Changes to a nanobody designed against a bacterial N-acetyltransferase domain-containing protein

The target was a bacterial N-acetyltransferase domain-containing protein, modelled with this sequence: MSNTVVLRTAVAGDAAPLAATIAAAFEQYRGRLIPESGAFRETAEAISRELADGTDAIIAEQNGETLGCVMIKAGQDDLYFGRLAVVPSARGRGIARRLVEAVEAEAARRELTAVRLSVRLVLTENQRLFTALGYVETSREAHPGFDHPTSINMRKSLPPNRVPGSHRLNHGAQQL

The starting binder was a nanobody, numbered sequentially along its chain: EVQLVESGGGLVQAGGSLRLSCVASGIESLGDYVAWYRQPPGNERDWVATIEGGSTDYADSVKGRFTVSRDNAKNTLYLQMNSLEPEDTATYYCWDDFYEIWGQGTLVTVSS

Predicted starting complex, target first:
Amino acid sequence: MSNTVVLRTAVAGDAAPLAATIAAAFEQYRGRLIPESGAFRETAEAISRELADGTDAIIAEQNGETLGCVMIKAGQDDLYFGRLAVVPSARGRGIARRLVEAVEAEAARRELTAVRLSVRLVLTENQRLFTALGYVETSREAHPGFDHPTSINMRKSLPPNRVPGSHRLNHGAQQL
Amino acid sequence: EVQLVESGGGLVQAGGSLRLSCVASGIESLGDYVAWYRQPPGNERDWVATIEGGSTDYADSVKGRFTVSRDNAKNTLYLQMNSLEPEDTATYYCWDDFYEIWGQGTLVTVSS
Repeated sequence: MSNTVVLRTAVAGDAAPLAATIAAAFEQYRGRLIPESGAFRETAEAISRELADGTDAIIAEQNGETLGCVMIKAGQDDLYFGRLAVVPSARGRGIARRLVEAVEAEAARRELTAVRLSVRLVLTENQRLFTALGYVETSREAHPGFDHPTSINMRKSLPPNRVPGSHRLNHGAQQL
Repeated sequence: EVQLVESGGGLVQAGGSLRLSCVASGIESLGDYVAWYRQPPGNERDWVATIEGGSTDYADSVKGRFTVSRDNAKNTLYLQMNSLEPEDTATYYCWDDFYEIWGQGTLVTVSS
């Protein structure tokens, strides 16, 4: 019925479509990412292990077809994401933005205070996407075997969550 | 904030053993691909050992002497180093490929 792209949390049975989506999306980067991205090692078997061991994923799908995904791992006070992927046929529809926004919503639901990522220096388009979404560079790192930076760490602070009935500012006596 | 912190380094005589630890903080779990590297004084950082899933791999220079392992409940990567040689003298670093981060390093000095 719906022609709309729907986002949902992955389950264990999604390992194969996740692997296929990541492989299809990252093929455009083959030879451009030096060293090669760990995304190329995300087989269905690897993803099955990761989902069983505390990694989560968000899937963007339409009529049962996986169009994009992102993998996420929680920290104590933040949510880290990687393997942000949109299949070639689905690009230009704002799916990557929606996946990042879904990560931010999930972090807020878990009462986490920030979202983090790492992005390759050579992927200037991806850096612009994250900057437009409010992410800021926090540091740069070199991959093993490199004497110069290869990636940029970025972070976005989330607004504080408000729990119903716990809003002390409602009484005007707040510590603003 | 995600951090990797190495420990267990020190001064040891040739033929001795050390066990290094790399404790992750600010995360609930280490990535699927984690590794040890080392940087000898005045030299570049060299690969030592990797865990990817349930598989391990080692540089030829340490094979049979070093064992890499992980304890996911403690978010800790280990490097057991036996039969140490003076050429094993280096600062040892851990790497998590998913987060793309390094630890601060722990110095191992092997005296003859």

All structures and outcomes were computed rather than measured, with each effect judged by comparing predicted interfaces.

The first candidate put aspartate in place of Gly53, in the binder's CDR2 loop, and glutamate in place of Tyr99, in CDR3. Its predicted affinity sank far below that of the starting design, which remained the current lead. Tyr99 had rested against the target's Lys73 and Tyr80, with a backbone hydrogen bond to the latter, while Gly53 had only grazed the target's Arg49. The candidate could not be placed reliably on the target. Losing the aromatic ring was a plausible cause, but the effects of the two changes could not be separated.

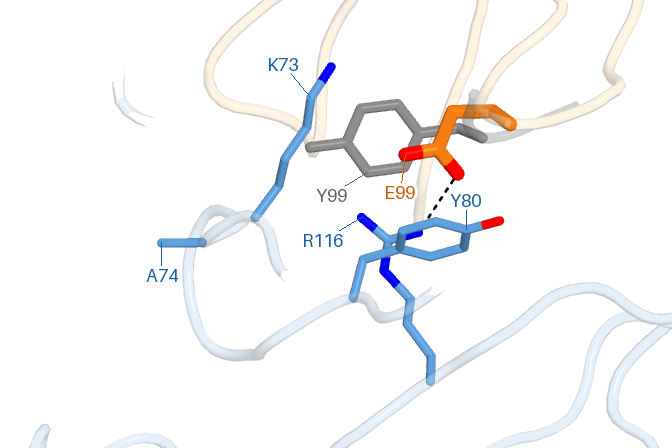
Glutamate in place of Tyr99, with the old side chain in gray, the new one in orange, and target residues Lys73, Ala74, Tyr80 and Arg116 in blue. Only one of the repeated predictions is pictured each time, with dashes for its possible hydrogen bonds; the text counts only contacts that most of the models share.

With leucine in place of Tyr33, in CDR1, predicted binding trailed far behind that of the current lead. The tyrosine had lain against the target's Arg41, and no dependable arrangement of the complex emerged without it. An aromatic ring offers arginine a broad, electron-rich face, which a branched leucine probably could not replace. Tyr33 stayed.

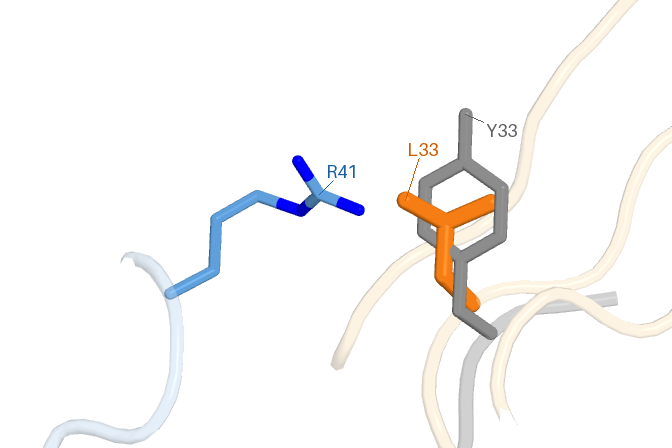
Leucine in place of Tyr33, shown with the target's Arg41.

The modelled outcome of phenylalanine in place of Asp32, also in CDR1, was a loss of binding. The aspartate had formed a salt bridge with the target's Arg49 while sitting against the similarly charged Glu50. The candidate's position on the target was uncertain, but the result suggested that the salt bridge was worth more than any relief from repulsion, or that the ring fitted poorly. The change was dropped.

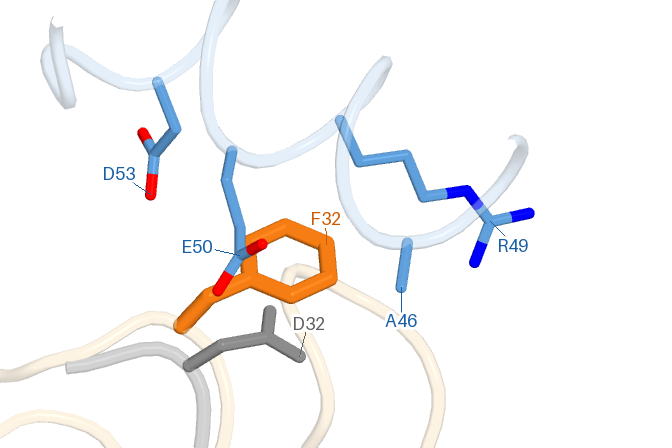
Phenylalanine in place of Asp32, shown with target residues Ala46, Arg49, Glu50 and Asp53.

With isoleucine in place of Phe98, in CDR3, the binder's predicted grip loosened greatly. The phenylalanine had nestled among the target's Met71, Lys73, Tyr80 and Arg83. No trustworthy complex was obtained with isoleucine, whose shorter, branched side chain may have been unable to cover that surface. The current lead kept Phe98.

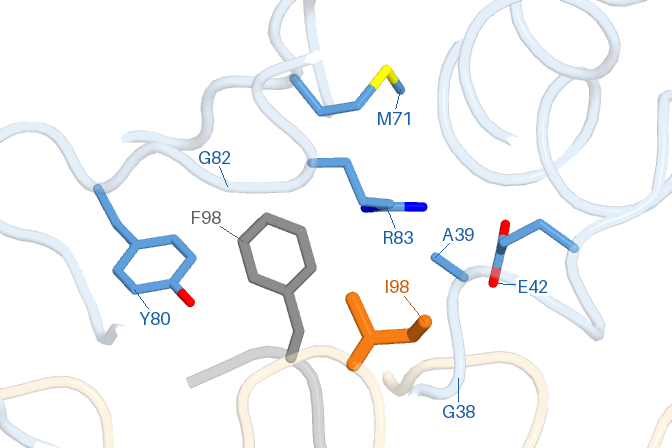
Isoleucine in place of Phe98, shown with target residues including Glu42, Met71, Tyr80 and Arg83.

Next came asparagine in place of Ile27, in CDR1, and computed binding improved. Isoleucine had only brushed the target's Ala74 and Gly75, and asparagine made no lasting contact, so direct interactions did not explain the gain. The surroundings did shift. The backbone of binder Glu1 gained a hydrogen bond to target Asp78, and binder Glu28 settled against target Gly75, near the like charge of Asp78. Backbone hydrogen bonds from binder Gly26 to target Gln76 and from binder Glu28 to target Ala74 disappeared. The benefit may therefore have come from how the loop sat. This candidate became the current lead.

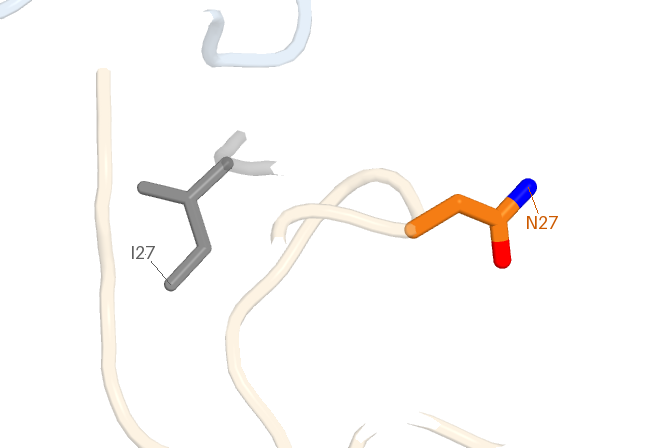
Asparagine in place of Ile27, with the old binder laid onto the new pose and no target residue close enough to draw.

The complex with tryptophan in place of Gly53 was predicted to be far looser than with the current lead. Glycine had made only glancing contact with the target's Arg49, and the candidate had no reliable placement. Glycine takes little room and permits unusual backbone angles, so a bulky replacement may have crowded the interface or strained CDR2. Gly53 was retained.

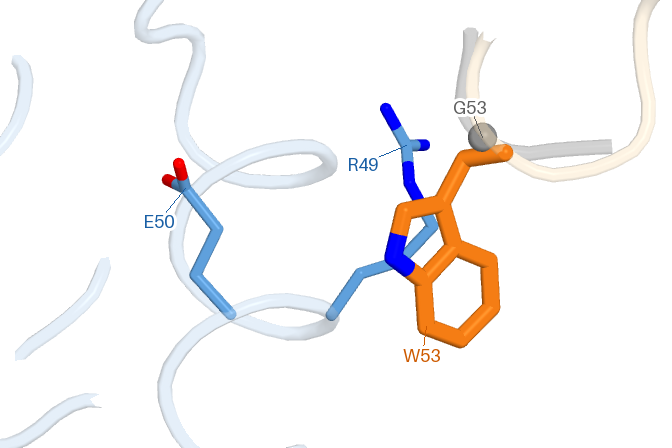
Tryptophan in place of Gly53, laid onto the earlier design's pose and shown with target residues Arg49 and Glu50.

With tyrosine in place of Phe98, expected affinity stayed about level with that of the current lead. Like phenylalanine in the lead, tyrosine lay against the target's Lys73, Tyr80 and Arg83 and made a backbone hydrogen bond to Tyr80. It traded packing against target Met71 for a hydrogen bond to that residue's backbone, while the charge of binder Asp32 came near target Glu50 again. Keeping the ring apparently preserved the fit, but the hydroxyl brought no net benefit and the change was not adopted.

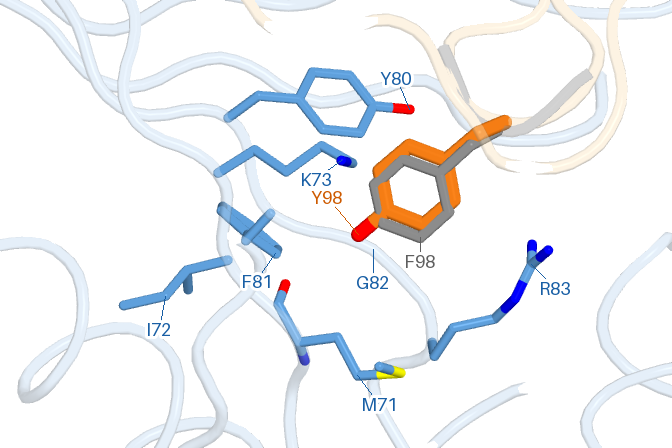
Tyrosine in place of Phe98, shown with target residues including Met71, Lys73, Tyr80 and Arg83.

Modelled binding by the candidate with arginine in place of Asp32 fell far short of the current lead's. The salt bridge to target Arg49 and the contact with Glu50 were gone. The new arginine leaned on target Ala46 and brought its positive charge close to Arg49, and binder Phe98 lost contact with target Met71. Together with the phenylalanine result at position 32, this suggested that Arg49 was best met by an acidic partner. Asp32 stayed.

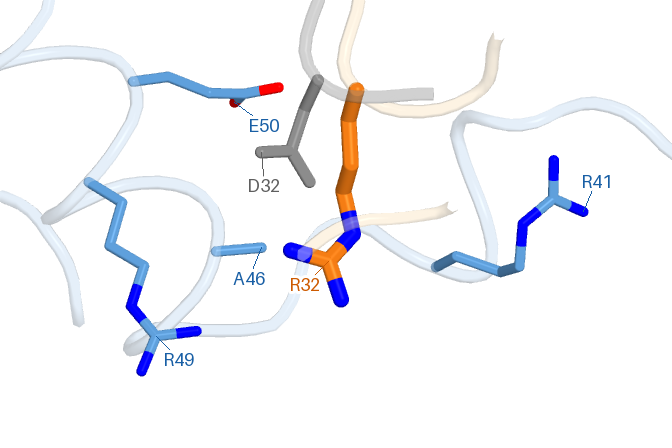
Arginine in place of Asp32, shown with target residues Arg41, Ala46, Arg49 and Glu50.

The predicted result of leucine in place of Phe98 was a large loss of binding. The ring had spanned the target's Met71, Lys73, Tyr80 and Arg83, whereas the leucine candidate gave no convincing complex. Since both leucine and isoleucine fared badly and tyrosine was tolerated, the site seemed to need a flat aromatic surface as well as hydrophobicity. The current lead was unchanged.

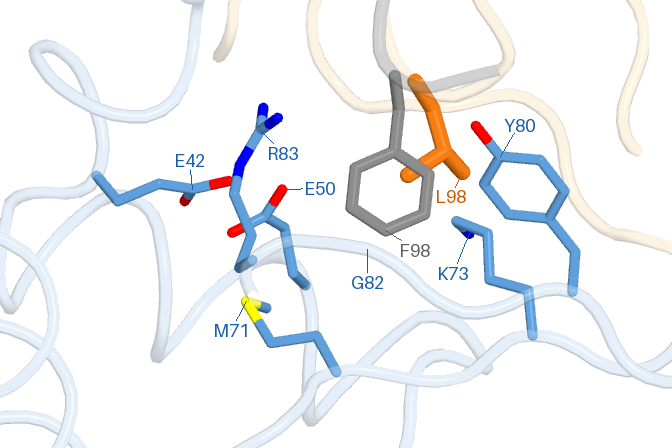
Leucine in place of Phe98, laid onto the earlier design's pose and shown with target residues including Met71, Lys73, Tyr80 and Arg83.

With asparagine in place of Tyr33, the computed grip on the target slackened sharply. Asparagine scarcely reached target Arg41, against which the tyrosine had rested. Binder Glu52 gained packing against that arginine, but binder Phe98 lost its contact with target Met71. Neither a small polar residue nor leucine had stood in for Tyr33, which pointed to the size and shape of its ring. The tyrosine was kept.

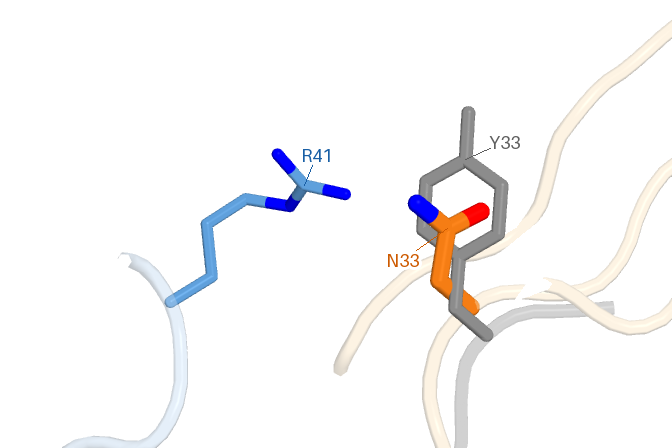
Asparagine in place of Tyr33, shown with the target's Arg41.

The next change was tryptophan in place of Phe98, and predicted binding improved. The larger ring system kept contact with the target's Met71, Lys73 and Tyr80 and extended to Phe81 and Gly82, although the Arg83 contact and the backbone hydrogen bond to Tyr80 were lost. At the binder's N-terminus, Glu1 exchanged its hydrogen bond to target Asp78 for a salt bridge with target Arg116, and Val2 gained packing and a backbone hydrogen bond with target Tyr80. Broader aromatic coverage and a more engaged N-terminus probably both contributed. This candidate, carrying Asn27 and Trp98, became the current lead.

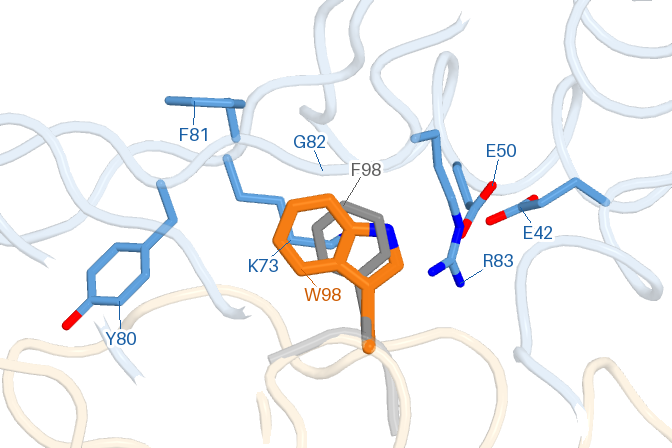
Tryptophan in place of Phe98, shown with target residues including Lys73, Tyr80, Phe81, Gly82 and Arg83.

The modelled complex with aspartate in place of Glu28, in CDR1, was about as tight as with the current lead. Glutamate had touched the target's Gly75 and hydrogen-bonded to the backbone of Gln76. The shorter aspartate gave up these contacts yet remained near the negative charge of target Asp78. Binder Glu1 regained its backbone hydrogen bond to Asp78, perhaps offsetting the loss. The current lead stayed as it was.

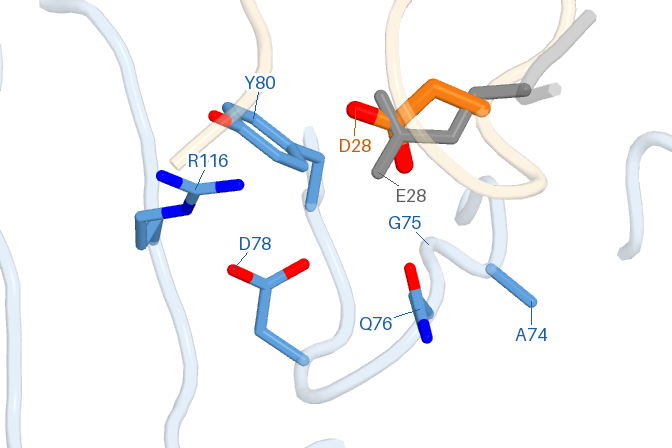
Aspartate in place of Glu28, shown with target residues including Ala74, Gly75, Gln76 and Asp78.

With aspartate in place of Glu28 and methionine in place of Leu30 together, predicted affinity rose above that of the current lead. Asp28 only skimmed the target's Ala74 and Gly75, lacking both the glutamate's hydrogen bond to Gln76 and its closeness to Asp78. Met30, like leucine before it, hardly touched target Lys73, and binder Glu1 again gained the backbone hydrogen bond to Asp78. Because Asp28 alone had been neutral, methionine appeared to make the difference, at least in this pairing. Its own contacts did not show why, though it may have adjusted CDR1 and eased the repulsion. Both changes entered the current lead.

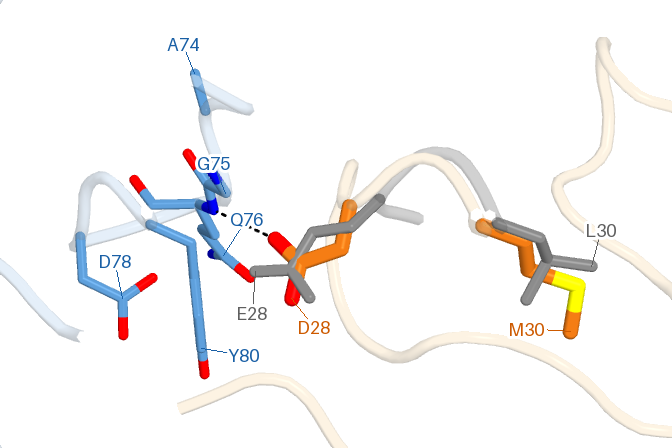
Aspartate in place of Glu28 and methionine in place of Leu30, shown with target residues Ala74, Gly75, Gln76, Asp78 and Tyr80.

With threonine in place of Asp32 and histidine in place of Tyr99, computed binding lagged far behind that of the current lead. Threonine lost the salt bridge to target Arg49 and kept only faint contact with Glu50. Histidine preserved the tyrosine's packing against target Lys73 and Tyr80 and added a backbone hydrogen bond to Tyr80. Binder Trp98 gained a hydrogen bond to target Glu42 and contact with Arg83, but binder Glu1 lost its salt bridge to Arg116 and Val2 let go of Tyr80. The earlier results at position 32 made threonine a suspect, although neither change was tested alone. Both were discarded.

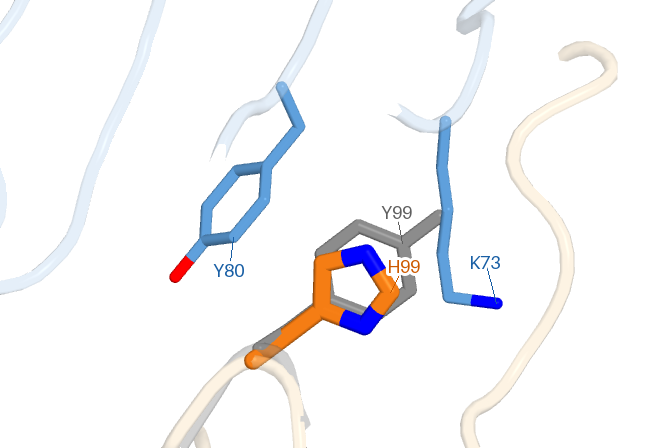
Histidine in place of Tyr99, shown with target residues Lys73 and Tyr80.

The predicted outcome of lysine in place of Ile101, in CDR3, was a loss of binding. Isoleucine had lightly touched the target's Glu141 and Asn153, and lysine formed a salt bridge with Glu141. Binder Trp98 also gained contact with target Arg83, and binder Glu100 gained a hydrogen bond to target Ser151 while losing its packing against Ser118. However, the salt bridge from binder Glu1 to target Arg116 and the backbone hydrogen bond from binder Val2 to target Tyr80 were lost. These costs may have outweighed the new charge pair, and Ile101 stayed.

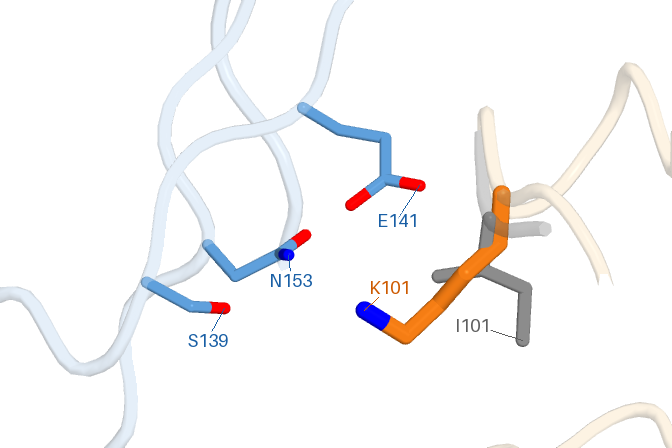
Lysine in place of Ile101, shown with target residues Ser139, Glu141 and Asn153.

The best design overall carried asparagine in place of Ile27, aspartate in place of Glu28, methionine in place of Leu30 and tryptophan in place of Phe98. It was predicted to bind far better than the starting design, and its interface was modelled with confidence.

Its sequence was: EVQLVESGGGLVQAGGSLRLSCVASGNDSMGDYVAWYRQPPGNERDWVATIEGGSTDYADSVKGRFTVSRDNAKNTLYLQMNSLEPEDTATYYCWDDWYEIWGQGTLVTVSS

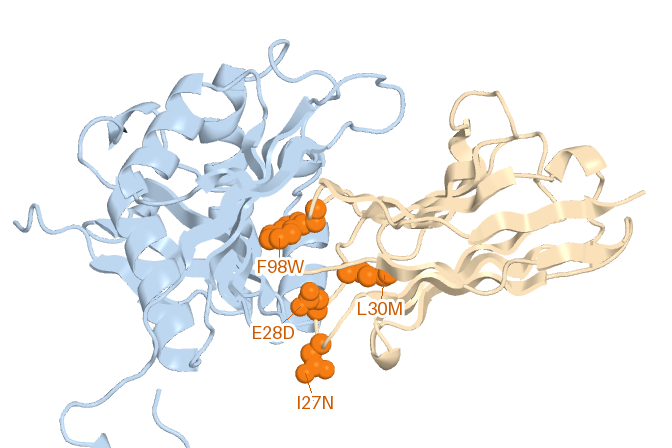
The whole final complex, with the target in pale blue, the binder in pale orange and the side chains that differ from the start as orange spheres.

Against this target, the predictions favored an aromatic residue at binder position 98, best of all tryptophan, spread over the target's Met71, Lys73, Tyr80, Phe81 and Gly82. They also favored tyrosine at binder position 33 against target Arg41, and aspartate at 32 paired with target Arg49. Asn27, and Met30 alongside Asp28, seemed to help indirectly, so loop positions with little target contact were worth varying.

Other contacts in the best design were never tested individually. Binder Glu52 and Asp97 formed salt bridges with target Arg41, and binder Glu100 paired with target Arg120 while hydrogen-bonding to Ser118 and His143. The binder's aromatic Tyr37, Trp95 and Trp102 gathered around target Pro144, and its Tyr99 lay against target Lys73 and Tyr80. In the framework, Glu1 engaged target Asp78 and Arg116, Val2 engaged target Tyr80, and Asn72 hydrogen-bonded to target Asp53.

The predictions disfavored aliphatic side chains at binder position 98, smaller non-aromatic ones at 33, loss of the acid at 32, tryptophan at 53 and lysine at 101. Overall, they favored a binder that met the target's arginines with acids and aromatic rings, covered the surface around Tyr80 broadly, and kept its N-terminal contacts intact.